The target is the EH domain of protein TAX4 from Saccharomyces cerevisiae.

Target sequence: ANEDDESHLQPLNLPQDGLMLNLVVKDIWYRSNLPRDLLVQIYNMVDTRKDGTLDRKSFIVGMWLVDQCLYGRKLTNELDQRVWNSVDGYV

Starting minibinder: NESDFSKDFILVAWKVFDLVAGGLSSREKRRLIRKIASELKDLIKKTGKSRYYVLLDLVEDLEAQ

This is the structural model for those sequences.
């Protein structure tokens, strides 16, 4: 495949269809006024791609986690398959 | 009061994703911005939920550009 070049970075001004740049995600989530450490933890929990972007599913689950934290829920390390499956049910 | 995974929240967050990460023209973005802002204001009026303020704050900044 011609386009498996990992070292060839795409221009930052062109997000791919269905991908959101991490800087944009951070800008959105900072508006919650949640602690930065907590937002970093949420991002890492949903960051399945590990390439500086989130897909739609990861963003939606992340927004749900931000919402849970806004309502005082303690963030745990049990973001299990059932949460991911819940988003699939809405797609 | 509840941390439920509501359909309205998912759908409007979905639209925000399209606004930010979609391949929309400038005209399409402006139209979607106005539509999403209206929907978020209605949801806030109906529910009072903090979750929609996060998205509205973003959308209002985009609208002001």
């Amino acid at each position: 495949a011609n386009e498996d070049d990992e070292s060839h970075l795409q221009p930052l001004n062109l997000p791919q269809d269905g991908l959101m740049l991490n800087l944009v995600v951070k800008d959105i989530w900072y508006r919650s006024n949640l602690p930065r450490d907590l937002l970093v933890q949420i991002y890492n929990m949903v960051d399945t791609r590990k390439d500086g972007t989130l897909d739609r599913k990861s963003f939606i689950v992340g927004m749900w986690l931000v919402d849970q934290c806004l309502y005082g829920r303690k963030l745990t390390n049990e973001l299990d398959q059932r949460v991911w499956n819940s988003v699939d049910g809405y797609v | 009061n509840e941390s439920d995974f509501s359909k309205d929240f998912i759908l409007v967050a979905w639209k925000v994703f399209d606004l930010v990460a979609g391949g929309l023209s400038s005209r399409e973005k402006r139209r979607l911005i106005r539509k999403i802002a209206s929907e978020l204001k209605d949801l806030i009026k109906k529910t009072g939920k903090s979750r929609y303020y996060v998205l509205l704050d973003l959308v209002e900044d985009l609208e002001a550009q």

All structures and mutational effects described here come from computation, not from experiment.

The first mutant, F17L+A21T+L55M, is predicted to be strongly deleterious, so the starting binder remains the working design. There, F17 on helix 1 lies against target G18, L19, M20, D55, R56 and F59, while binder A21 touches target M20 and binder L55, on helix 3, meets target M63. The mutant cannot be placed reliably on the target, so there are no new contacts to inspect and no single mutation can be blamed.

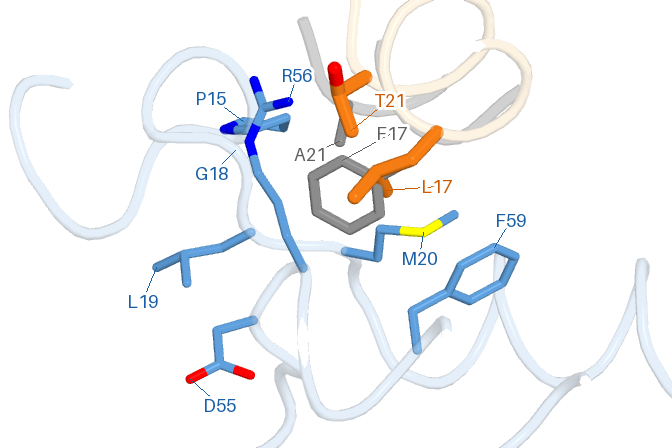
F17L+A21T near target G18, M20, R56 and F59, with old side chains in gray, new ones in orange and target residues in blue. Each close-up shows one of several predicted models, with close polar atoms joined by dashes; the description keeps to bonds found in a majority of the models.

F17E+A21H is also predicted to be strongly deleterious and is dropped. Again no trustworthy model of the complex emerges. Putting a carboxylate where the phenyl ring lay against target M20 and F59 is plausibly costly, although the histidine may contribute.

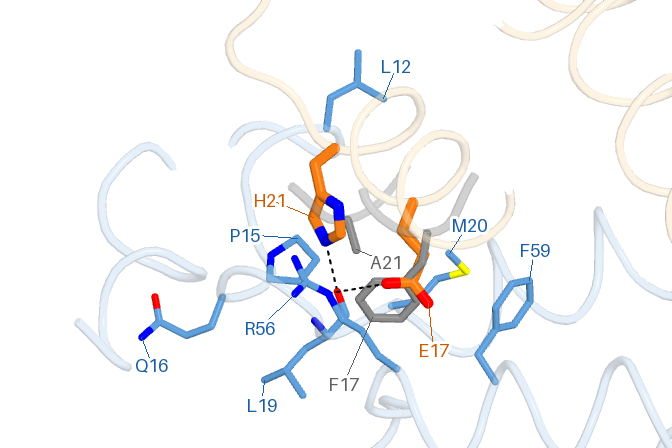
F17E+A21H beside target L19, M20, R56 and F59.

F5P+S50P+L58F is predicted to be beneficial and becomes the working design. In the binder's N-terminal loop, P5 keeps the contact with target W64 and trades S86 and V87 for V83. On helix 3, S50 had no consistent partner, whereas P50 rests on target L70 and Y71. Binder F58 meets target I28 and R31, as the leucine did. The new nonpolar contact at position 50 is an attractive explanation, but the three effects cannot be separated.

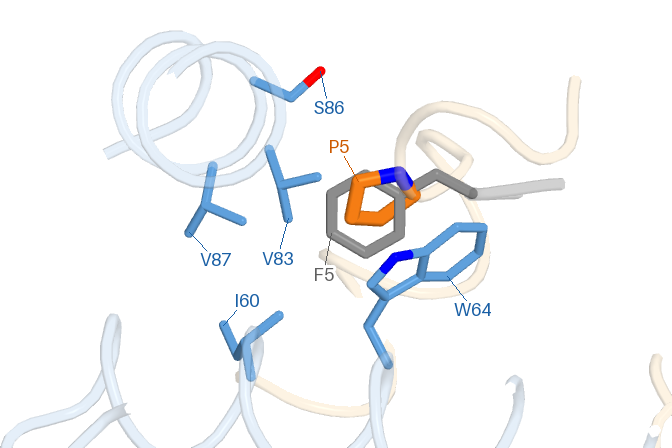
F5P with target W64, V83, S86 and V87.

For N1M+R51N the prediction is neutral, and neither mutation is kept. Binder R51, on helix 3, forms a salt bridge with target D67; the asparagine gives this up, but still touches D67 and hydrogen bonds to the backbone of target M63. At the binder's N terminus, M1 reaches target D80 and R82, where N1 only grazed W64. Either the salt bridge is worth little or the new contacts make up for it.

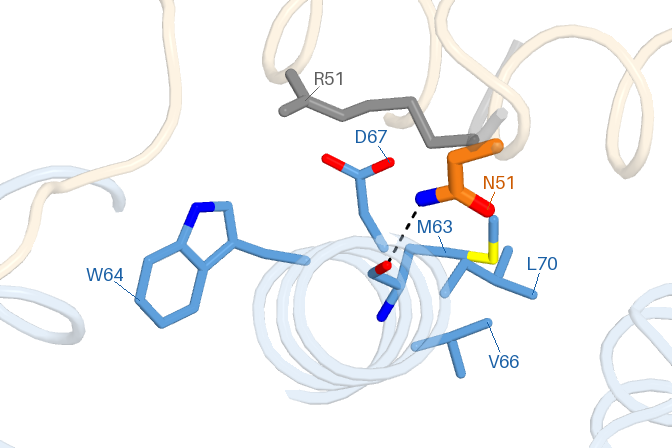
R51N next to target M63, W64 and D67.

K7M+F17I+P50K is likewise predicted to be neutral, leaving the working design unchanged. Binder M7, on helix 1, lies against target Y90 just as the lysine did. Isoleucine at 17 loses target L19 and D55, retains G18, M20, R56 and F59, and adds I60. Binder K50 stays on target L70 and Y71 and gains hydrogen bonds to them. An aromatic ring at 17 thus seems dispensable in this combination, which suggests that losing it is not the whole story behind the first mutant.

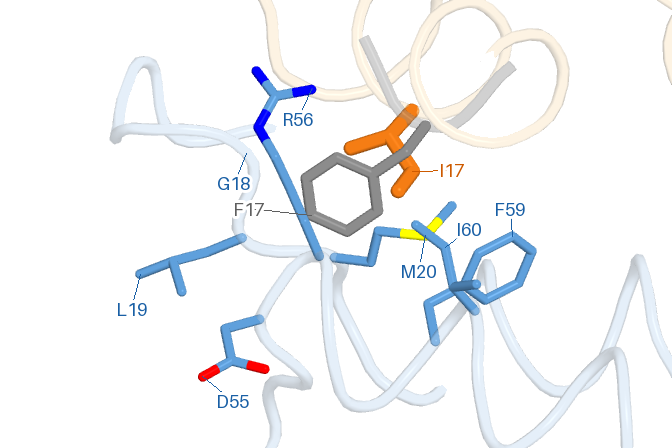
F17I among target G18, M20, R56, F59 and I60.

The mutant D4I+F17Y comes out neutral in the prediction and is set aside. Binder Y17 preserves the phenylalanine's packing and adds hydrogen bonds to the target backbone at G18, L19, M20, L54 and R56. In the binder's loop, I4 replaces a hydrogen bond to target S86 with packing against R82, V83 and S86. The additions bring no net gain, perhaps because burying a hydroxyl has a price, or because other contacts are lost, including the backbone hydrogen bond between binder A21 and target G18.

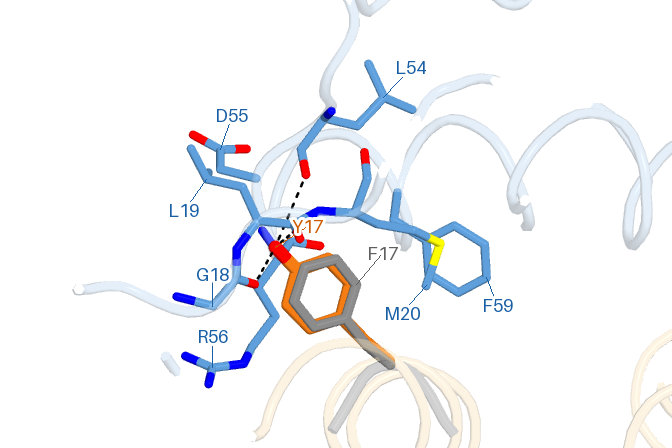
F17Y with target G18, L19, M20, L54 and R56.

On its own, D4T is predicted to be slightly beneficial, and it is carried forward. Like isoleucine, threonine gives up the hydrogen bond to target S86 and settles against R82, V83 and S86. Elsewhere, binder F9 gains contact with target D67, while binder R51 loses a backbone hydrogen bond to it. Despite the nearby arginine, this patch of the target seems to prefer an uncharged, branched side chain to aspartate by a small margin.

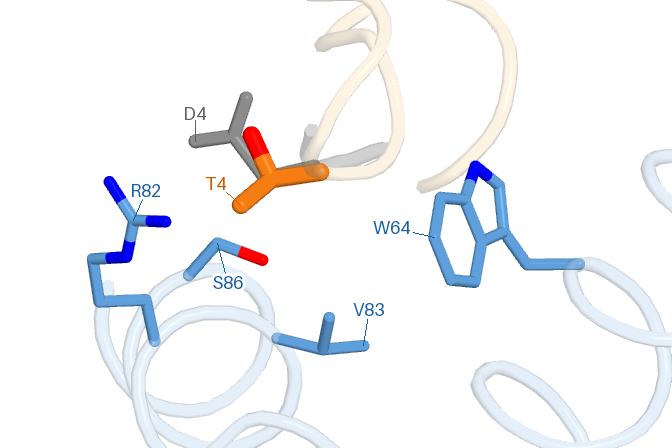
D4T against target R82, V83 and S86.

W14S+F58K removes two aromatic side chains and is predicted to be neutral; it is not retained. Binder W14, on helix 1, covers target R56, Y90 and V91, whereas serine simply hydrogen bonds to R56. Lysine at 58 loses the packing against target I28 and R31 and makes a backbone hydrogen bond with R31. Neither ring appears essential, though new hydrogen bonds from binder E2 to target W64 and Q68 may mask a loss.

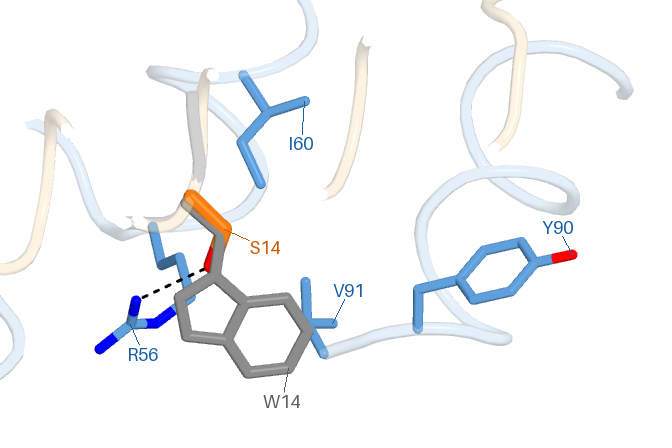
W14S near target R56, I60, Y90 and V91.

A slightly beneficial effect is predicted for S3Y+I10V, which becomes the working design. Binder Y3 only brushes the target from the loop, much as the serine did. On helix 1, V10 sits against the same target residues as the isoleucine: I60, V87 and Y90. The contacts do not explain this small gain.

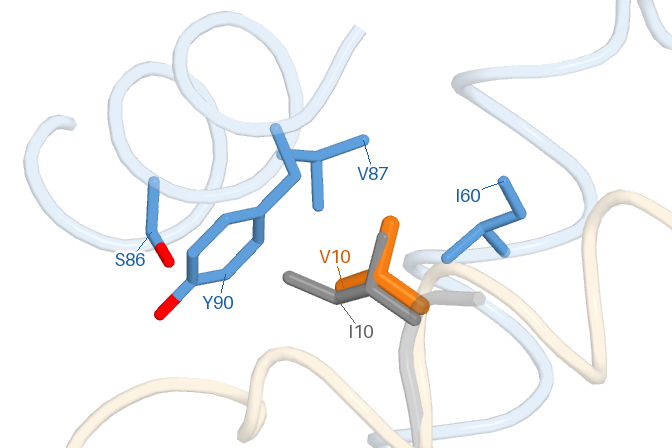
I10V facing target I60, V87 and Y90.

A21Y+D57Y is predicted to be neutral and goes no further. Where binder A21 touched target G18, the tyrosine spreads over the target loop from Q16 to L19 and hydrogen bonds to its backbone. On helix 3, however, binder D57 had a salt bridge and packing with target R31, and Y57 hardly engages that residue. A gain at one site may cancel a loss at the other, or both may matter little.

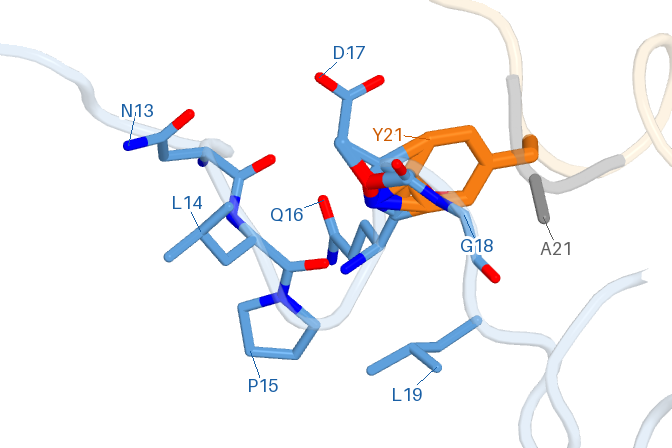
A21Y alongside target residues N13 to L19.

With Y3V+F17D the predicted effect is deleterious, and the working design stands. Binder position 3 remains at the fringe of the interface, which makes position 17 the likelier cause. The aspartate forms a salt bridge with target R56, but loses L19 and D55 and puts a charge against M20 and F59. Together with the glutamate mutant, this suggests that the site does not repay the cost of stripping water from a carboxylate, even with an arginine at hand.

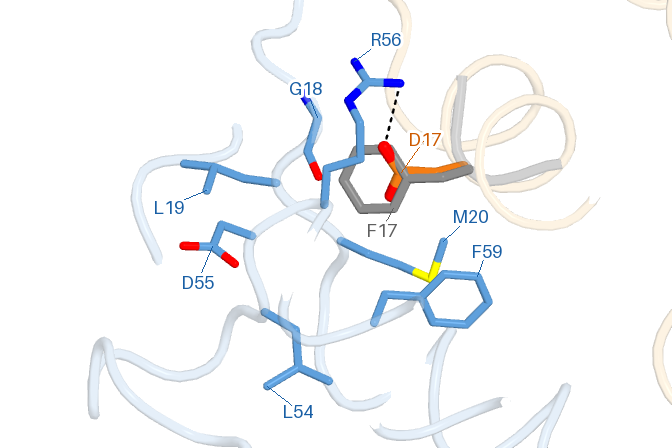
F17D among target G18, M20, D55, R56 and F59.

V10I+W14A is predicted to be slightly beneficial, and both mutations are kept. The restored isoleucine has the same target partners as the valine. Alanine at 14 all but abandons the tryptophan's contacts with target R56, I60 and V91, while binder L11 comes to rest on target Y90. As with W14S, the indole appears unnecessary, although the gain cannot be assigned to either mutation.

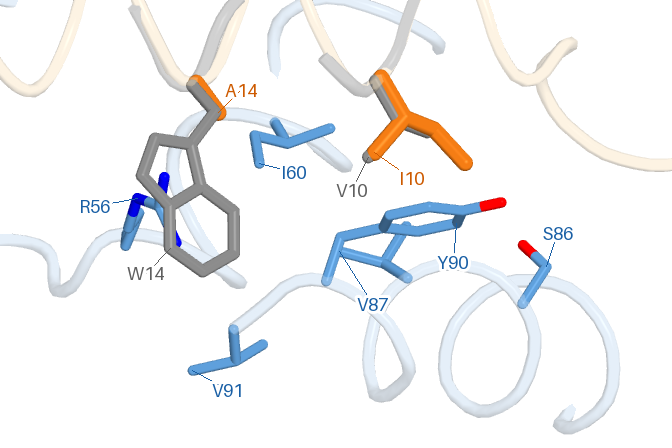
V10I+W14A with target R56, I60, V87 and Y90.

The prediction for K7L+A21V is neutral, so the working design is unchanged. Leucine at 7 leans on target Y90, as lysine and methionine do. Valine at 21 adds contact with target M20 but loses the backbone hydrogen bond to G18. Greater hydrophobicity at these two positions seems to buy little.

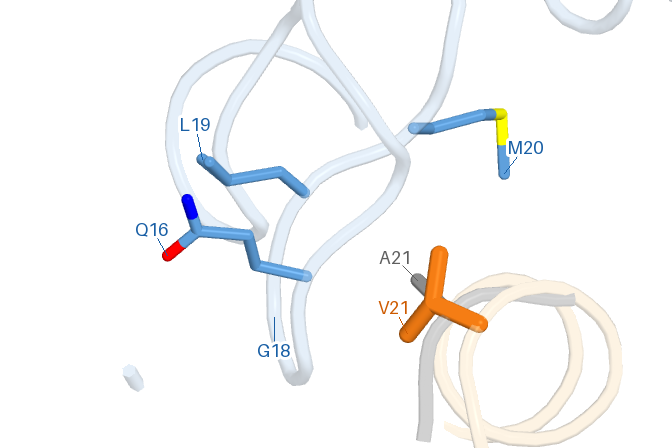
A21V beside target G18, L19 and M20.

A13T+R51G is predicted to be beneficial and is adopted. On helix 1, binder A13 touched only target I60, whereas threonine also reaches F59 and M63, plausibly filling space over this nonpolar surface. Glycine at 51 gives up the arginine's packing against target D67 and Y71 along with the salt bridge, and makes a backbone hydrogen bond to D67. Binder K49 now lies against D67, and binder E2 engages target W64. Either mutation could carry the gain, but as with R51N, the arginine appears replaceable.

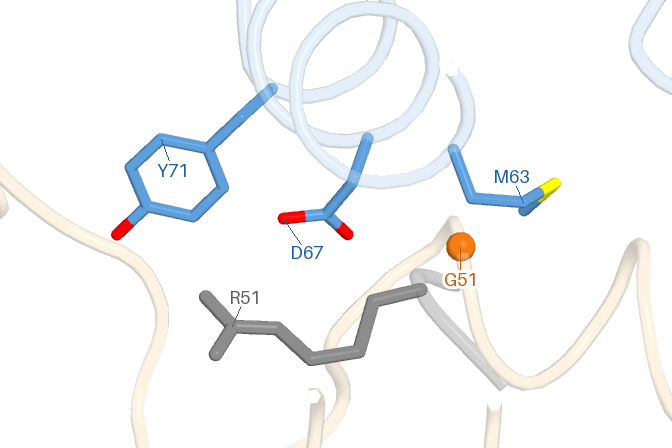
R51G near target M63, D67 and Y71.

This mutant is the best design overall and is predicted to be far better than the start, from which it differs by S3Y+D4T+F5P+A13T+W14A+S50P+R51G+L58F.

Final sequence: NEYTPSKDFILVTAKVFDLVAGGLSSREKRRLIRKIASELKDLIKKTGKPGYYVLLDFVEDLEAQ

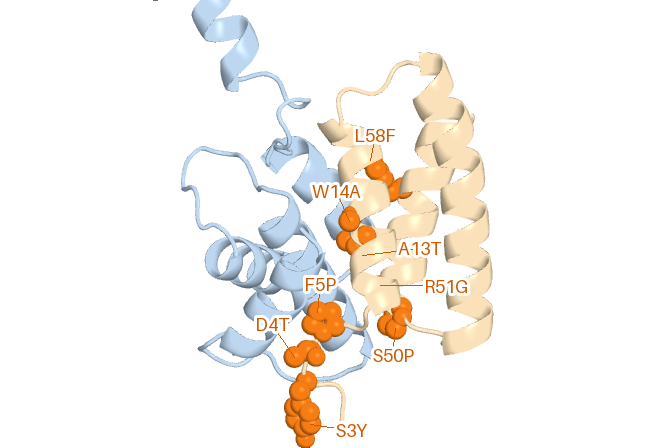
The whole final complex, with the target in pale blue, the binder in pale orange and side chains that differ from the start as orange spheres.

The predictions favor a binder whose helix 1 presents a largely nonpolar face: F9 against target M63 and W64, isoleucine or valine at 10 against target I60, V87 and Y90, and T13 against target F59, I60 and M63. Binder position 17 appears the most sensitive and suits a large hydrophobic side chain against target M20 and F59. Phenylalanine serves well, and tyrosine and isoleucine are tolerated in the combinations tried. Acidic residues there are best avoided, as is the combination F17L+A21T+L55M.

Around this core, the favored design sets a small uncharged residue at 4 against target R82, V83 and S86, proline at 50 against target L70 and Y71, and nonpolar side chains at 54, 55 and 58 over the surface around target I28 and M63. Its salt bridges pair binder D18 with target R56, binder K49 with target D67, and binder D57 and D61 with target R31, though none is tested alone. The predictions show no need for large side chains at binder positions 14 and 51, and no net reward from the mutants that enlarge position 21 or add hydrogen bonds through tyrosine at 17.